Tuning an antibody against the bacterial UPF0235 protein AUJ70_05155

The target, UPF0235 protein AUJ70_05155: MRIEIKVITKAKKEDVRKVSENSYRIKVAMPPEKGRANKRVVELLSEKFGVKKQNIRIISGETSSRKILEIGAWMI

The starting antibody Fv: VH: QVQLVQSGAEVKKPGSSVKVSCKASGGTLINYAVSWVRQAPGQGLEYLGEVDADSGRTNYNKKFKGRVTITADKSTSTAYMELSSLRSEDTAVYYCARNPTYPGGYDGYYDYWGQGTMVTVSS VL: DVVMTQSPLSLPVTLGQPASISCRSSQSLLANRGNNLLNWFQQRPGQSPRRLIYKASNRASGVPDRFSGSGSGTDFTLKISRVEAEDVGVYYCMQSLRLTDTFGQGTKLEIK

Folding the sequences together gives this model.
């Protein structure tokens, strides 16, 4: 399953909000350092979808606030 | 070569707590989680939970939620599992194991186990 | 939680003969890129578990080629082509797709 996300960094509250069928807005508390925000995004999505972090991949937009991710949960 | 070395056997009274350590040597816990699995005498394997050694974030089996606390100290490459409010049915060998947290890391999933720590809970 | 069911639970085998252990999951373990996130472990008497198979069919490093895994979705099999004395122990399947890892009940392999 592929999803598109928009990441907002330095948020006061962390949040995962579904915007449309395969689109999410994700708020992370982490500063804009790219590696740290990306790791937290993967953690939040792992919790949201109930899948291991190892089965979540950023496939586009590694350094962008707009990203495409692949999630291995077949039934979600 | 990575080795996971656990703390020694413990005998505990009901109602007390136990804290088992798991130290990685010859390797790193960066980009790894440490998982804890127990085995009661003559019984199968049961997952307790894990900690991402880099971030400190945890996942717990809901059966043990509220009684288990799993932590890591990445500076010493050591993970800890604490189980509280011990009962006789918590008598088991407790194992740690190492899991990659990076995408596609399943090639290394549970590839290293600690030697096990016997925890005996008796009145 | 994903329930893992093994069959048989006890498996007496004559030395040099094949052995087969079945594992069924309550949910599909098929993930991205055709990967089935099913593992097999061996626990010899008095030892820690040892990983034999990952992603349903891949042998872990140092595992003899007489061990093979197969299956997809919900039905999986571990095969030992020729059982040796050192193969005595308990075998577990485990799923690693969902957040809580869950094990089968175990299959005790004995030499008869």
């Amino acid at each position: 399953m592929r999803i598109e996300i928009k990441v907002i960094t330095k948020a006061k509250k962390e949040d995962v909000r579904k915007v449309s069928e395969n689109s999410y807005r994700i708020k992370v508390a982490m500063p804009p350092e790219k590696g740290r925000a990306n790791k937290r995004v993967v953690e939040l999505l792992s919790e949201k979808f109930g899948v291991k972090k190892q089965n979540i991949r950023i496939i586009s937009g590694e350094t962008s606030s707009r990203k495409i991710l692949e999630i291995g949960a077949w039934m979600i | 070569q990575v080795q996971l070395v656990q703390s020694g056997a413990e005998v505990k009274k009901p109602g007390s707590s136990v804290k088992v350590s798991c130290k990685a040597s010859g390797g790193t816990l960066i980009n790894y989680a440490v998982s804890w699995v127990r085995q009661a005498p003559g019984q199968g394997l049961e997952y307790l939970g894990e900690v991402d050694a880099d971030s400190g974030r945890t996942n717990y089996n809901k059966k043990f939620k509220g009684r288990v606390t799993i932590t890591a100290d990445k500076s010493t490459s050591t993970a800890y599992m604490e189980l509280s409010s011990l009962r006789s049915e918590d008598t088991a060998v407790y194992y740690c194991a190492r899991n990659p947290t990076y995408p596609g890391g399943y090639d290394g999933y549970y590839d290293y186990w600690g030697q096990g720590t016997m925890v005996t809970v008796s009145s | 939680d994903v329930v893992m069911t093994q069959s048989p639970l006890s498996l007496p085998v004559t030395l040099g003969q094949p052995a087969s252990i079945s594992c069924r999951s309550s949910q599909s373990l098929l993930a991205n890129r055709g990967n089935n996130l099913l593992n097999w472990f061996q626990q010899r008497p008095g030892q820690s578990p040892r990983r034999l198979i990952y992603k349903a069919s891949n042998r872990a490093s140092g595992v003899p080629d007489r061990f093979s895994g197969s299956g997809s979705g919900t039905d999986f099999t571990l095969k030992i082509s020729r059982v040796e004395a050192e193969d005595v122990g308990v075998y577990y399947c485990m799923q690693s797709l969902r957040l809580t890892d869950t094990f089968g009940q175990g299959t005790k392999l004995e030499i008869k």

Numbering is sequential along each chain. Antibody residues are marked heavy or light, and unmarked residues belong to the target. The site centres on a loop from G50 to N55, which presents K52, K53 and Q54. The heavy chain also meets a helix carrying K39, R40 and E43, while the light chain reaches strand residues E70 and G72. All structures and binding effects here are computed predictions, not experimental findings.

Each mutant is built from and compared with the reference, the best design so far.

What does heavy G105S/Y109E do? The glycine grazes Q54, while the tyrosine lies against K52 and Q54 and hydrogen-bonds to K52.

Result: Predicted binding is far weaker, and the antibody cannot be placed reliably. Glutamate might seem a good partner for K52, but it probably cannot replace the ring's packing.

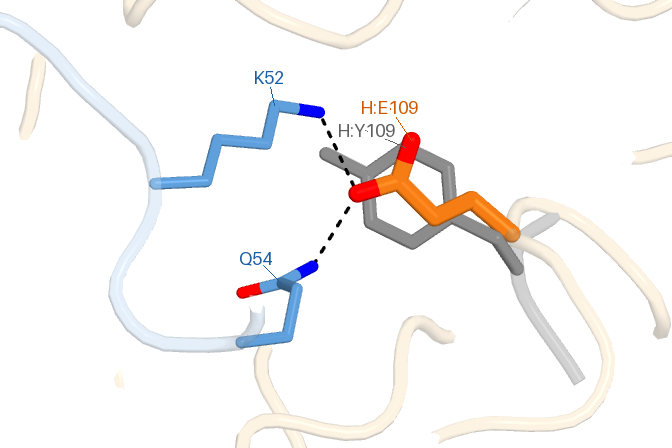
Heavy Y109E near K52 and Q54, with the old side chain gray, the new one orange and target residues blue. Dashes in these pictures mark polar contacts in a single prediction; a bond that most other predictions lack is treated as absent in the text.

How does heavy D54S/S55T with light L97I/L99Y fare? Heavy D54 forms a salt bridge with K39, and heavy S55 hydrogen-bonds to E43. Both leucines bond to K52 through their backbones, and light L99 covers G50 to K52.

Result: The mutant is far inferior by the score, with no dependable binding geometry. Removing the acid or crowding the target loop could be responsible.

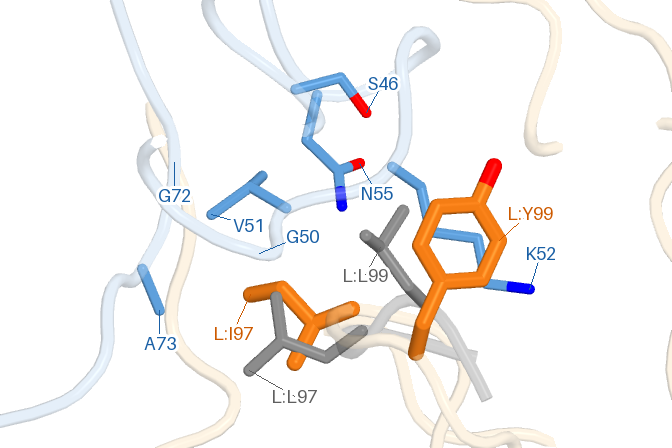
Light L97I/L99Y beside G50, V51, K52 and N55.

What follows from heavy S55D/N99D? The serine bonds to E43, and the asparagine only brushes Q54.

Result: Predicted affinity is lower, and the binding mode is uncertain. An acid at heavy 55 may be repelled by E43, though the replacements are not tested separately.

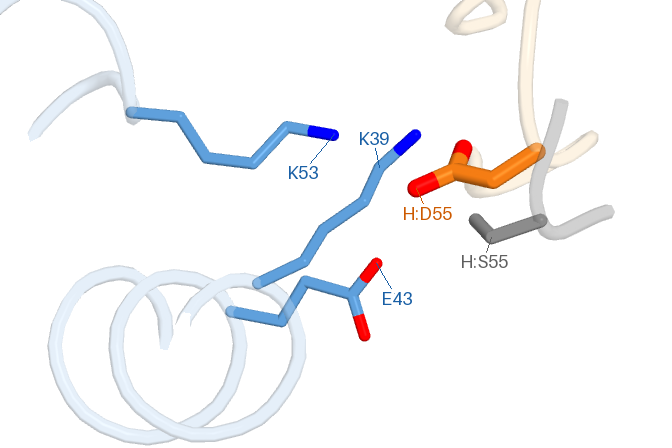
Heavy S55D near K39, E43 and K53.

What about heavy A33D with light L37M? The alanine has no lasting contact, and the leucine just reaches N55.

Result: Predicted binding is stronger, and this becomes the reference. Heavy D33 forms a salt bridge with K53, and flexible light M37 settles against Q54 and N55, so either may help. Heavy Y102 gains contact with N38 and K39, while heavy T101 loses its packing and heavy G104 and light L99 lose backbone bonds.

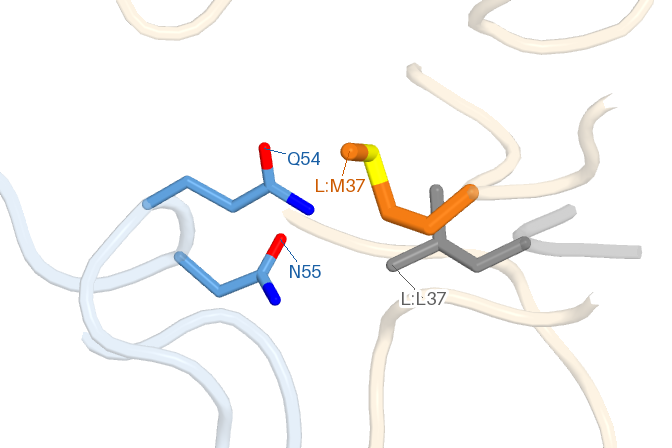
Light L37M beside Q54 and N55.

How does heavy Y102S with light S96E compare? The tyrosine rests on N38 and K39 and hydrogen-bonds to N38 and E62. The serine bonds to Q54 and N55 through its backbone, and to Q54 through its hydroxyl.

Result: The pair is predicted to destabilize the complex. Light E96 keeps only the backbone bonds and heavy S102 falls out of contact, so lost side-chain interactions are the likely cost.

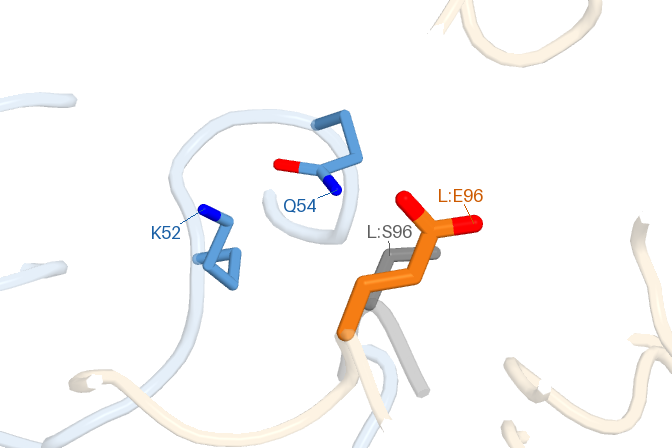
Light S96E near K52 and Q54.

What does heavy R57K/Y109F change? The arginine pairs with E43 but presses against the similarly charged R40. The tyrosine lies on K52 and Q54.

Result: Predicted affinity is higher, and both replacements are carried forward. Heavy K57 lies along E43 and pairs with E47, plausibly easing repulsion from R40. Heavy F109 keeps the ring's packing without a hydroxyl. Heavy D33 gains a bond to Q54, while heavy Y102 lets go of N38 and E62.

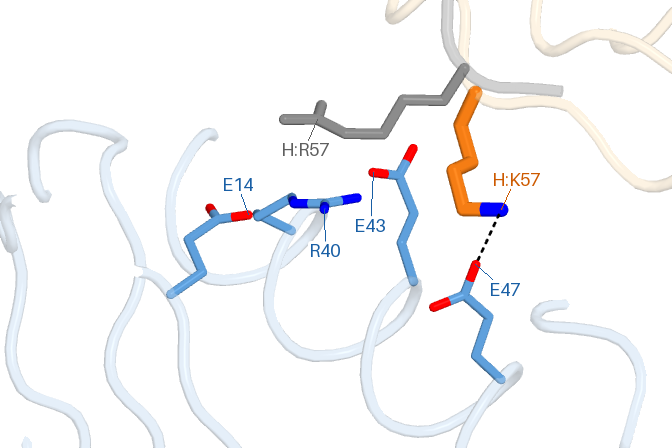
Heavy R57K among R40, E43 and E47.

What happens with heavy D33A/G105E/Y106D/F109Y? The aspartate engages K53 and Q54, and the glycine has no regular partner. Both rings touch Q54, and the phenylalanine also meets K52.

Result: Predicted binding is much weaker, and no trustworthy complex emerges. Losing the K53 salt bridge and the heavy Y106 ring probably matters more than restoring heavy Y109, which earlier references accommodate.

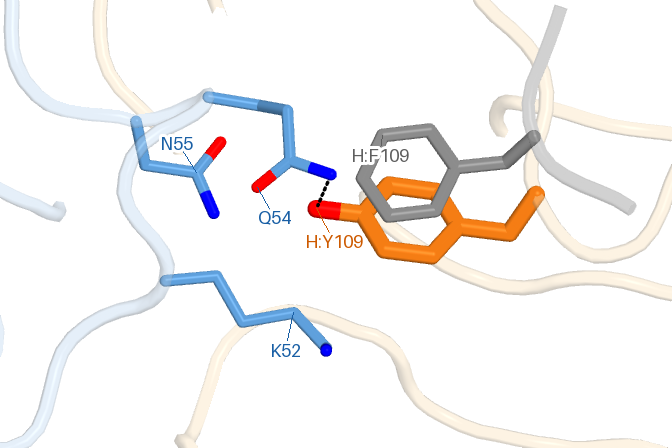
Heavy F109Y near K52, Q54 and N55.

Does heavy T101S with light R33Y make a difference? In this reference the threonine leans on K53, and the arginine forms a salt bridge with E70.

Result: Predicted affinity is essentially unchanged, so the reference stays. Heavy S101 hydrogen-bonds to K53, and light Y33 both bonds to and lies against E70, apparently an even exchange.

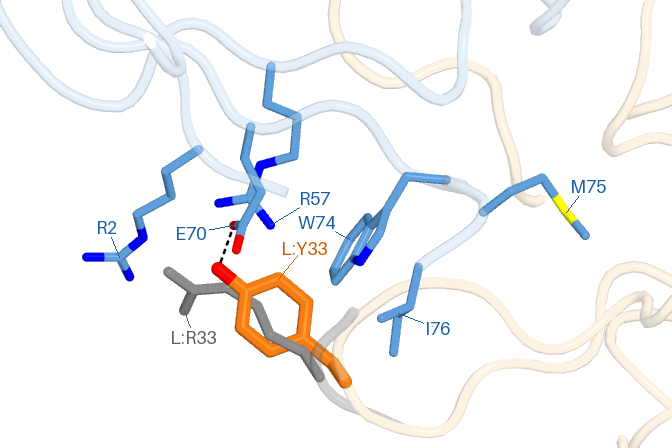
Light R33Y near R2, R57, E70 and W74.

What does light R33D/S96L do? The arginine pairs with E70, and the serine's backbone bonds to N55.

Result: It is predicted to destabilize the complex greatly. Light D33 disengages, plausibly repelled by E70. Light L96 touches K52, but its bulk may displace light L97, which loses its bonds to K52 and N55. New bonds to the I71 and W74 backbones do not compensate.

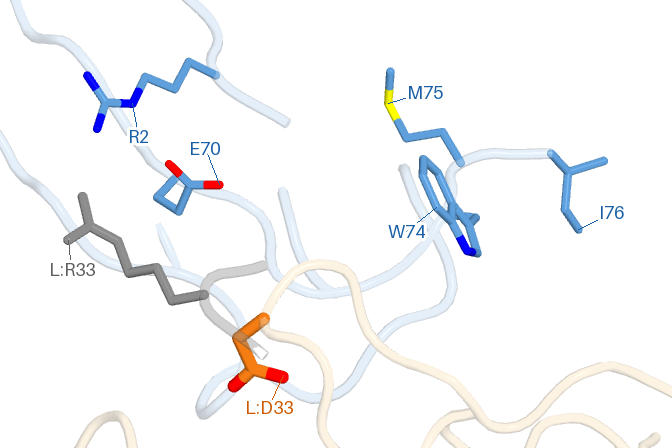
Light R33D near R2, E70 and W74.

How does heavy P100Y/G105F with light S96K/L99E fare? The proline, serine and leucine make backbone bonds to Q54, N55 and G50, respectively. The leucine also covers G50 to K52, and the glycine is unengaged.

Result: By the score it is far inferior, and its placement is unreliable. Added bulk and charge around the target loop may spoil the fit, but no single cause can be isolated.

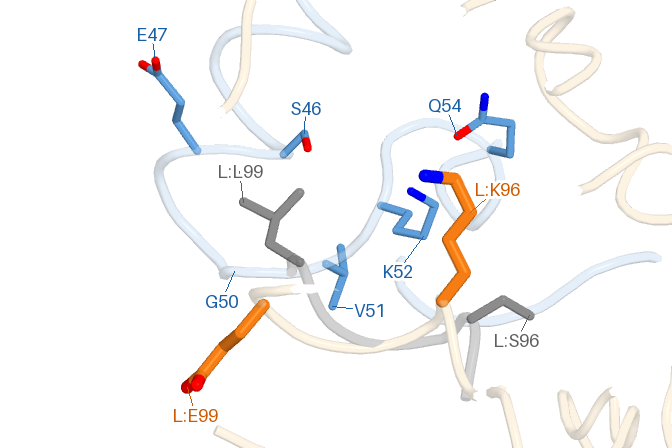
Light S96K/L99E laid onto the earlier design's pose, near G50, V51, K52 and Q54.

What about heavy P100N with light R33K/S96W/L97E? The arginine pairs with E70. Backbone bonds link the proline to Q54, the serine to N55, and the leucine to K52 and N55.

Result: Predicted affinity is much lower, with no dependable structure to inspect. Tryptophan may be too large for light 96, although any of the replacements could contribute.

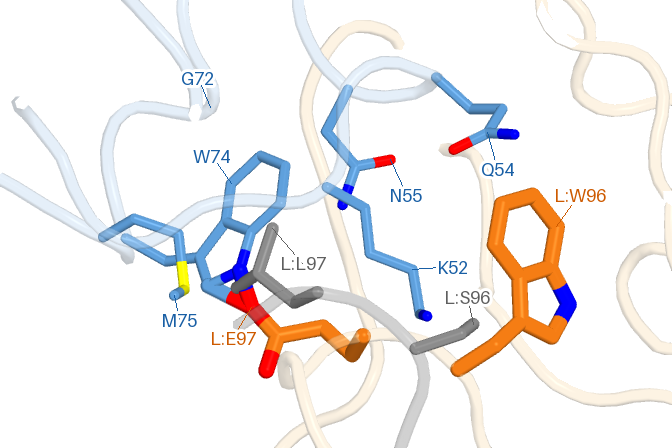
Light S96W/L97E near K52, Q54, N55 and W74.

What follows from heavy D52H/Y102L/G104H/Y106H? Heavy D52 bridges K39 and K53, close to E43. Heavy Y106 rests on Q54, which the other two only skim.

Result: Predicted binding is far weaker. The new residues make glancing contact at most, and light R33 loses E70. Removing the acid between the lysines is a likely contributor, as is the lost packing against Q54.

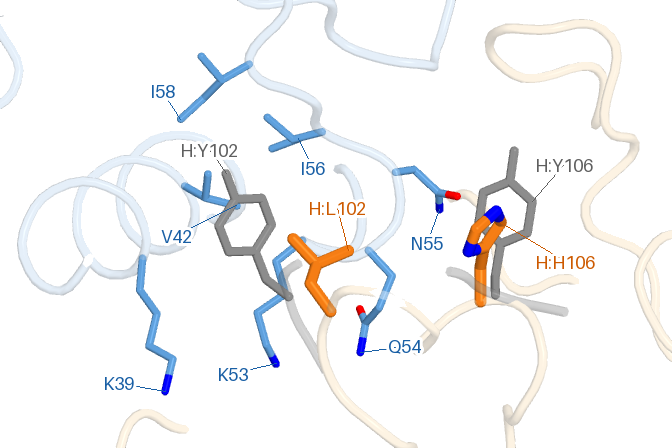
Heavy Y102L/Y106H near Q54, N55 and I56.

How does heavy S55F with light S96A compare? The heavy serine bonds to E43, and the light serine's backbone bonds to N55.

Result: This mutant is inferior by the score. Heavy F55 reaches M30, R36 and K39, light A96 keeps the backbone bond, and bonds to I71 and W74 appear. The added contact may not repay the lost E43 bond.

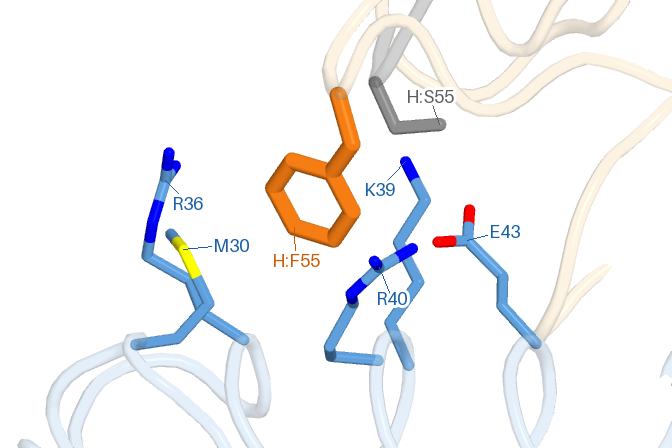
Heavy S55F near M30, R36, K39 and E43.

What happens with heavy T101S/Y102K/D107N and light R33Y? The threonine touches K53, the tyrosine grazes Q54, the aspartate has no lasting contact, and the arginine pairs with E70.

Result: The set is predicted to stabilize the complex and becomes the reference. Light Y33 again bonds to and covers E70, while heavy G104 and light N32 gain bonds to the Q54 and I71 backbones. Heavy T101S with light R33Y is neutral alone, which suggests a role for heavy Y102K or D107N. The replaced heavy residues hardly meet the target, so their contacts do not explain the gain.

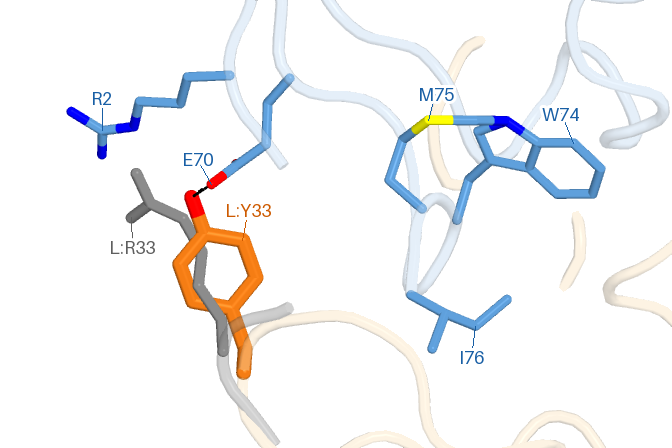
Light R33Y beside R2, E70 and W74.

What does heavy S101K with light L30W/Y33E/L99T change? The serine skims K53 and Q54. Light L30 is unengaged, light Y33 holds E70, and light L99 covers G50 to K52.

Result: Predicted affinity is lower. Light E33 trades E70 for a salt bridge with R57, and light W30 only brushes G72. Likely costs include heavy K101 approaching positive K39, light T99 losing the K52 packing, and lost contacts at heavy Y106 and light N32.

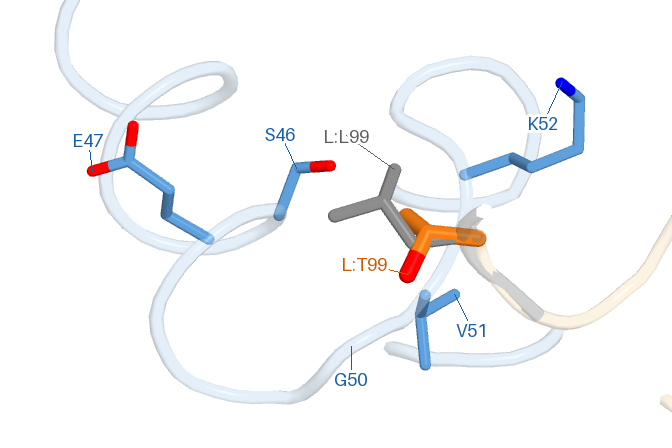
Light L99T beside G50, V51 and K52.

How does heavy F109T with light Y33K fare? The phenylalanine lies against K52 and Q54, and the tyrosine against E70.

Result: Predicted binding is weaker. Heavy T109 loses contact, although light D101 now presses against K52, and light K33 sits near positive R57. Both lost ring packing and repulsion may contribute.

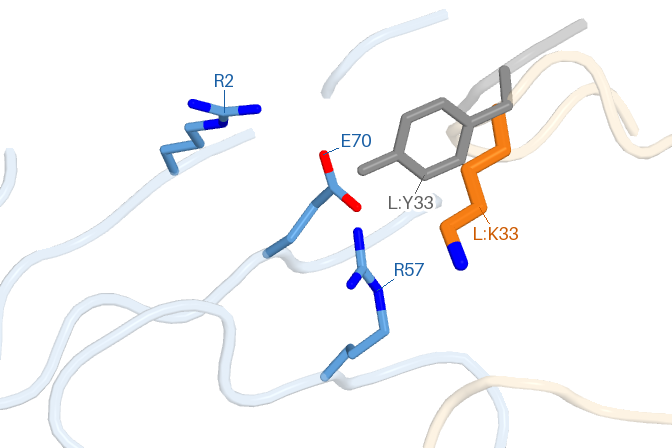
Light Y33K near R2, R57 and E70.

What about heavy P100Q with light R98L? The proline's backbone bonds to Q54, and the arginine skims G50 to K52, A73 and W74.

Result: The pair is inferior by the score. Heavy Q100 keeps the bond and light L98 meets V51, but heavy P103 loses R57 and light N32 loses M1. Proline's rigidity may help shape heavy CDR3.

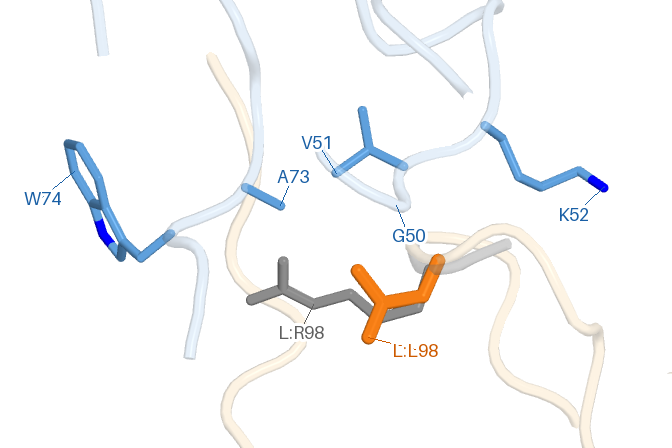
Light R98L near G50, V51, K52 and W74.

The best design carries heavy A33D/R57K/T101S/Y102K/D107N/Y109F and light R33Y/L37M. Its predicted binding is far stronger than the starting antibody's, and its interface is modelled with confidence.

Its sequence: VH: QVQLVQSGAEVKKPGSSVKVSCKASGGTLINYDVSWVRQAPGQGLEYLGEVDADSGKTNYNKKFKGRVTITADKSTSTAYMELSSLRSEDTAVYYCARNPSKPGGYNGFYDYWGQGTMVTVSS VL: DVVMTQSPLSLPVTLGQPASISCRSSQSLLANYGNNMLNWFQQRPGQSPRRLIYKASNRASGVPDRFSGSGSGTDFTLKISRVEAEDVGVYYCMQSLRLTDTFGQGTKLEIK

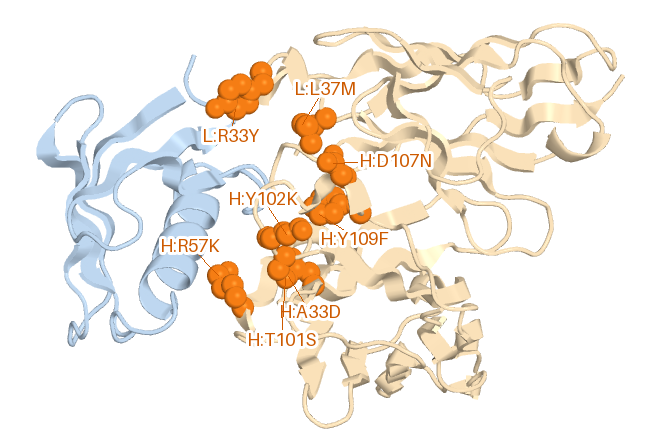
The whole final complex, with the target pale blue, the antibody pale orange and side chains that differ from the start as orange spheres.

The predictions favor acids facing the target's lysines: heavy E50 and light D101 for K52, heavy D33 and D52 for K53, and heavy D52 and D54 for K39. On the helix, they favor a small hydrogen-bonding residue at heavy 55 for E43 and lysine at heavy 57 for E47. Around the central loop they favor rings at heavy 106 and 109, leucine at light 99, proline at heavy 100 and serine at light 96, with the backbone bonds of light CDR3 intact. Facing E70, either arginine or tyrosine suits light 33.

They disfavor acids beside E43 or E70, added positive charge near K39, bulky residues at light 96, and stripping away the packing on K52 and Q54. Because every mutant combines replacements, these preferences at individual positions remain inferences.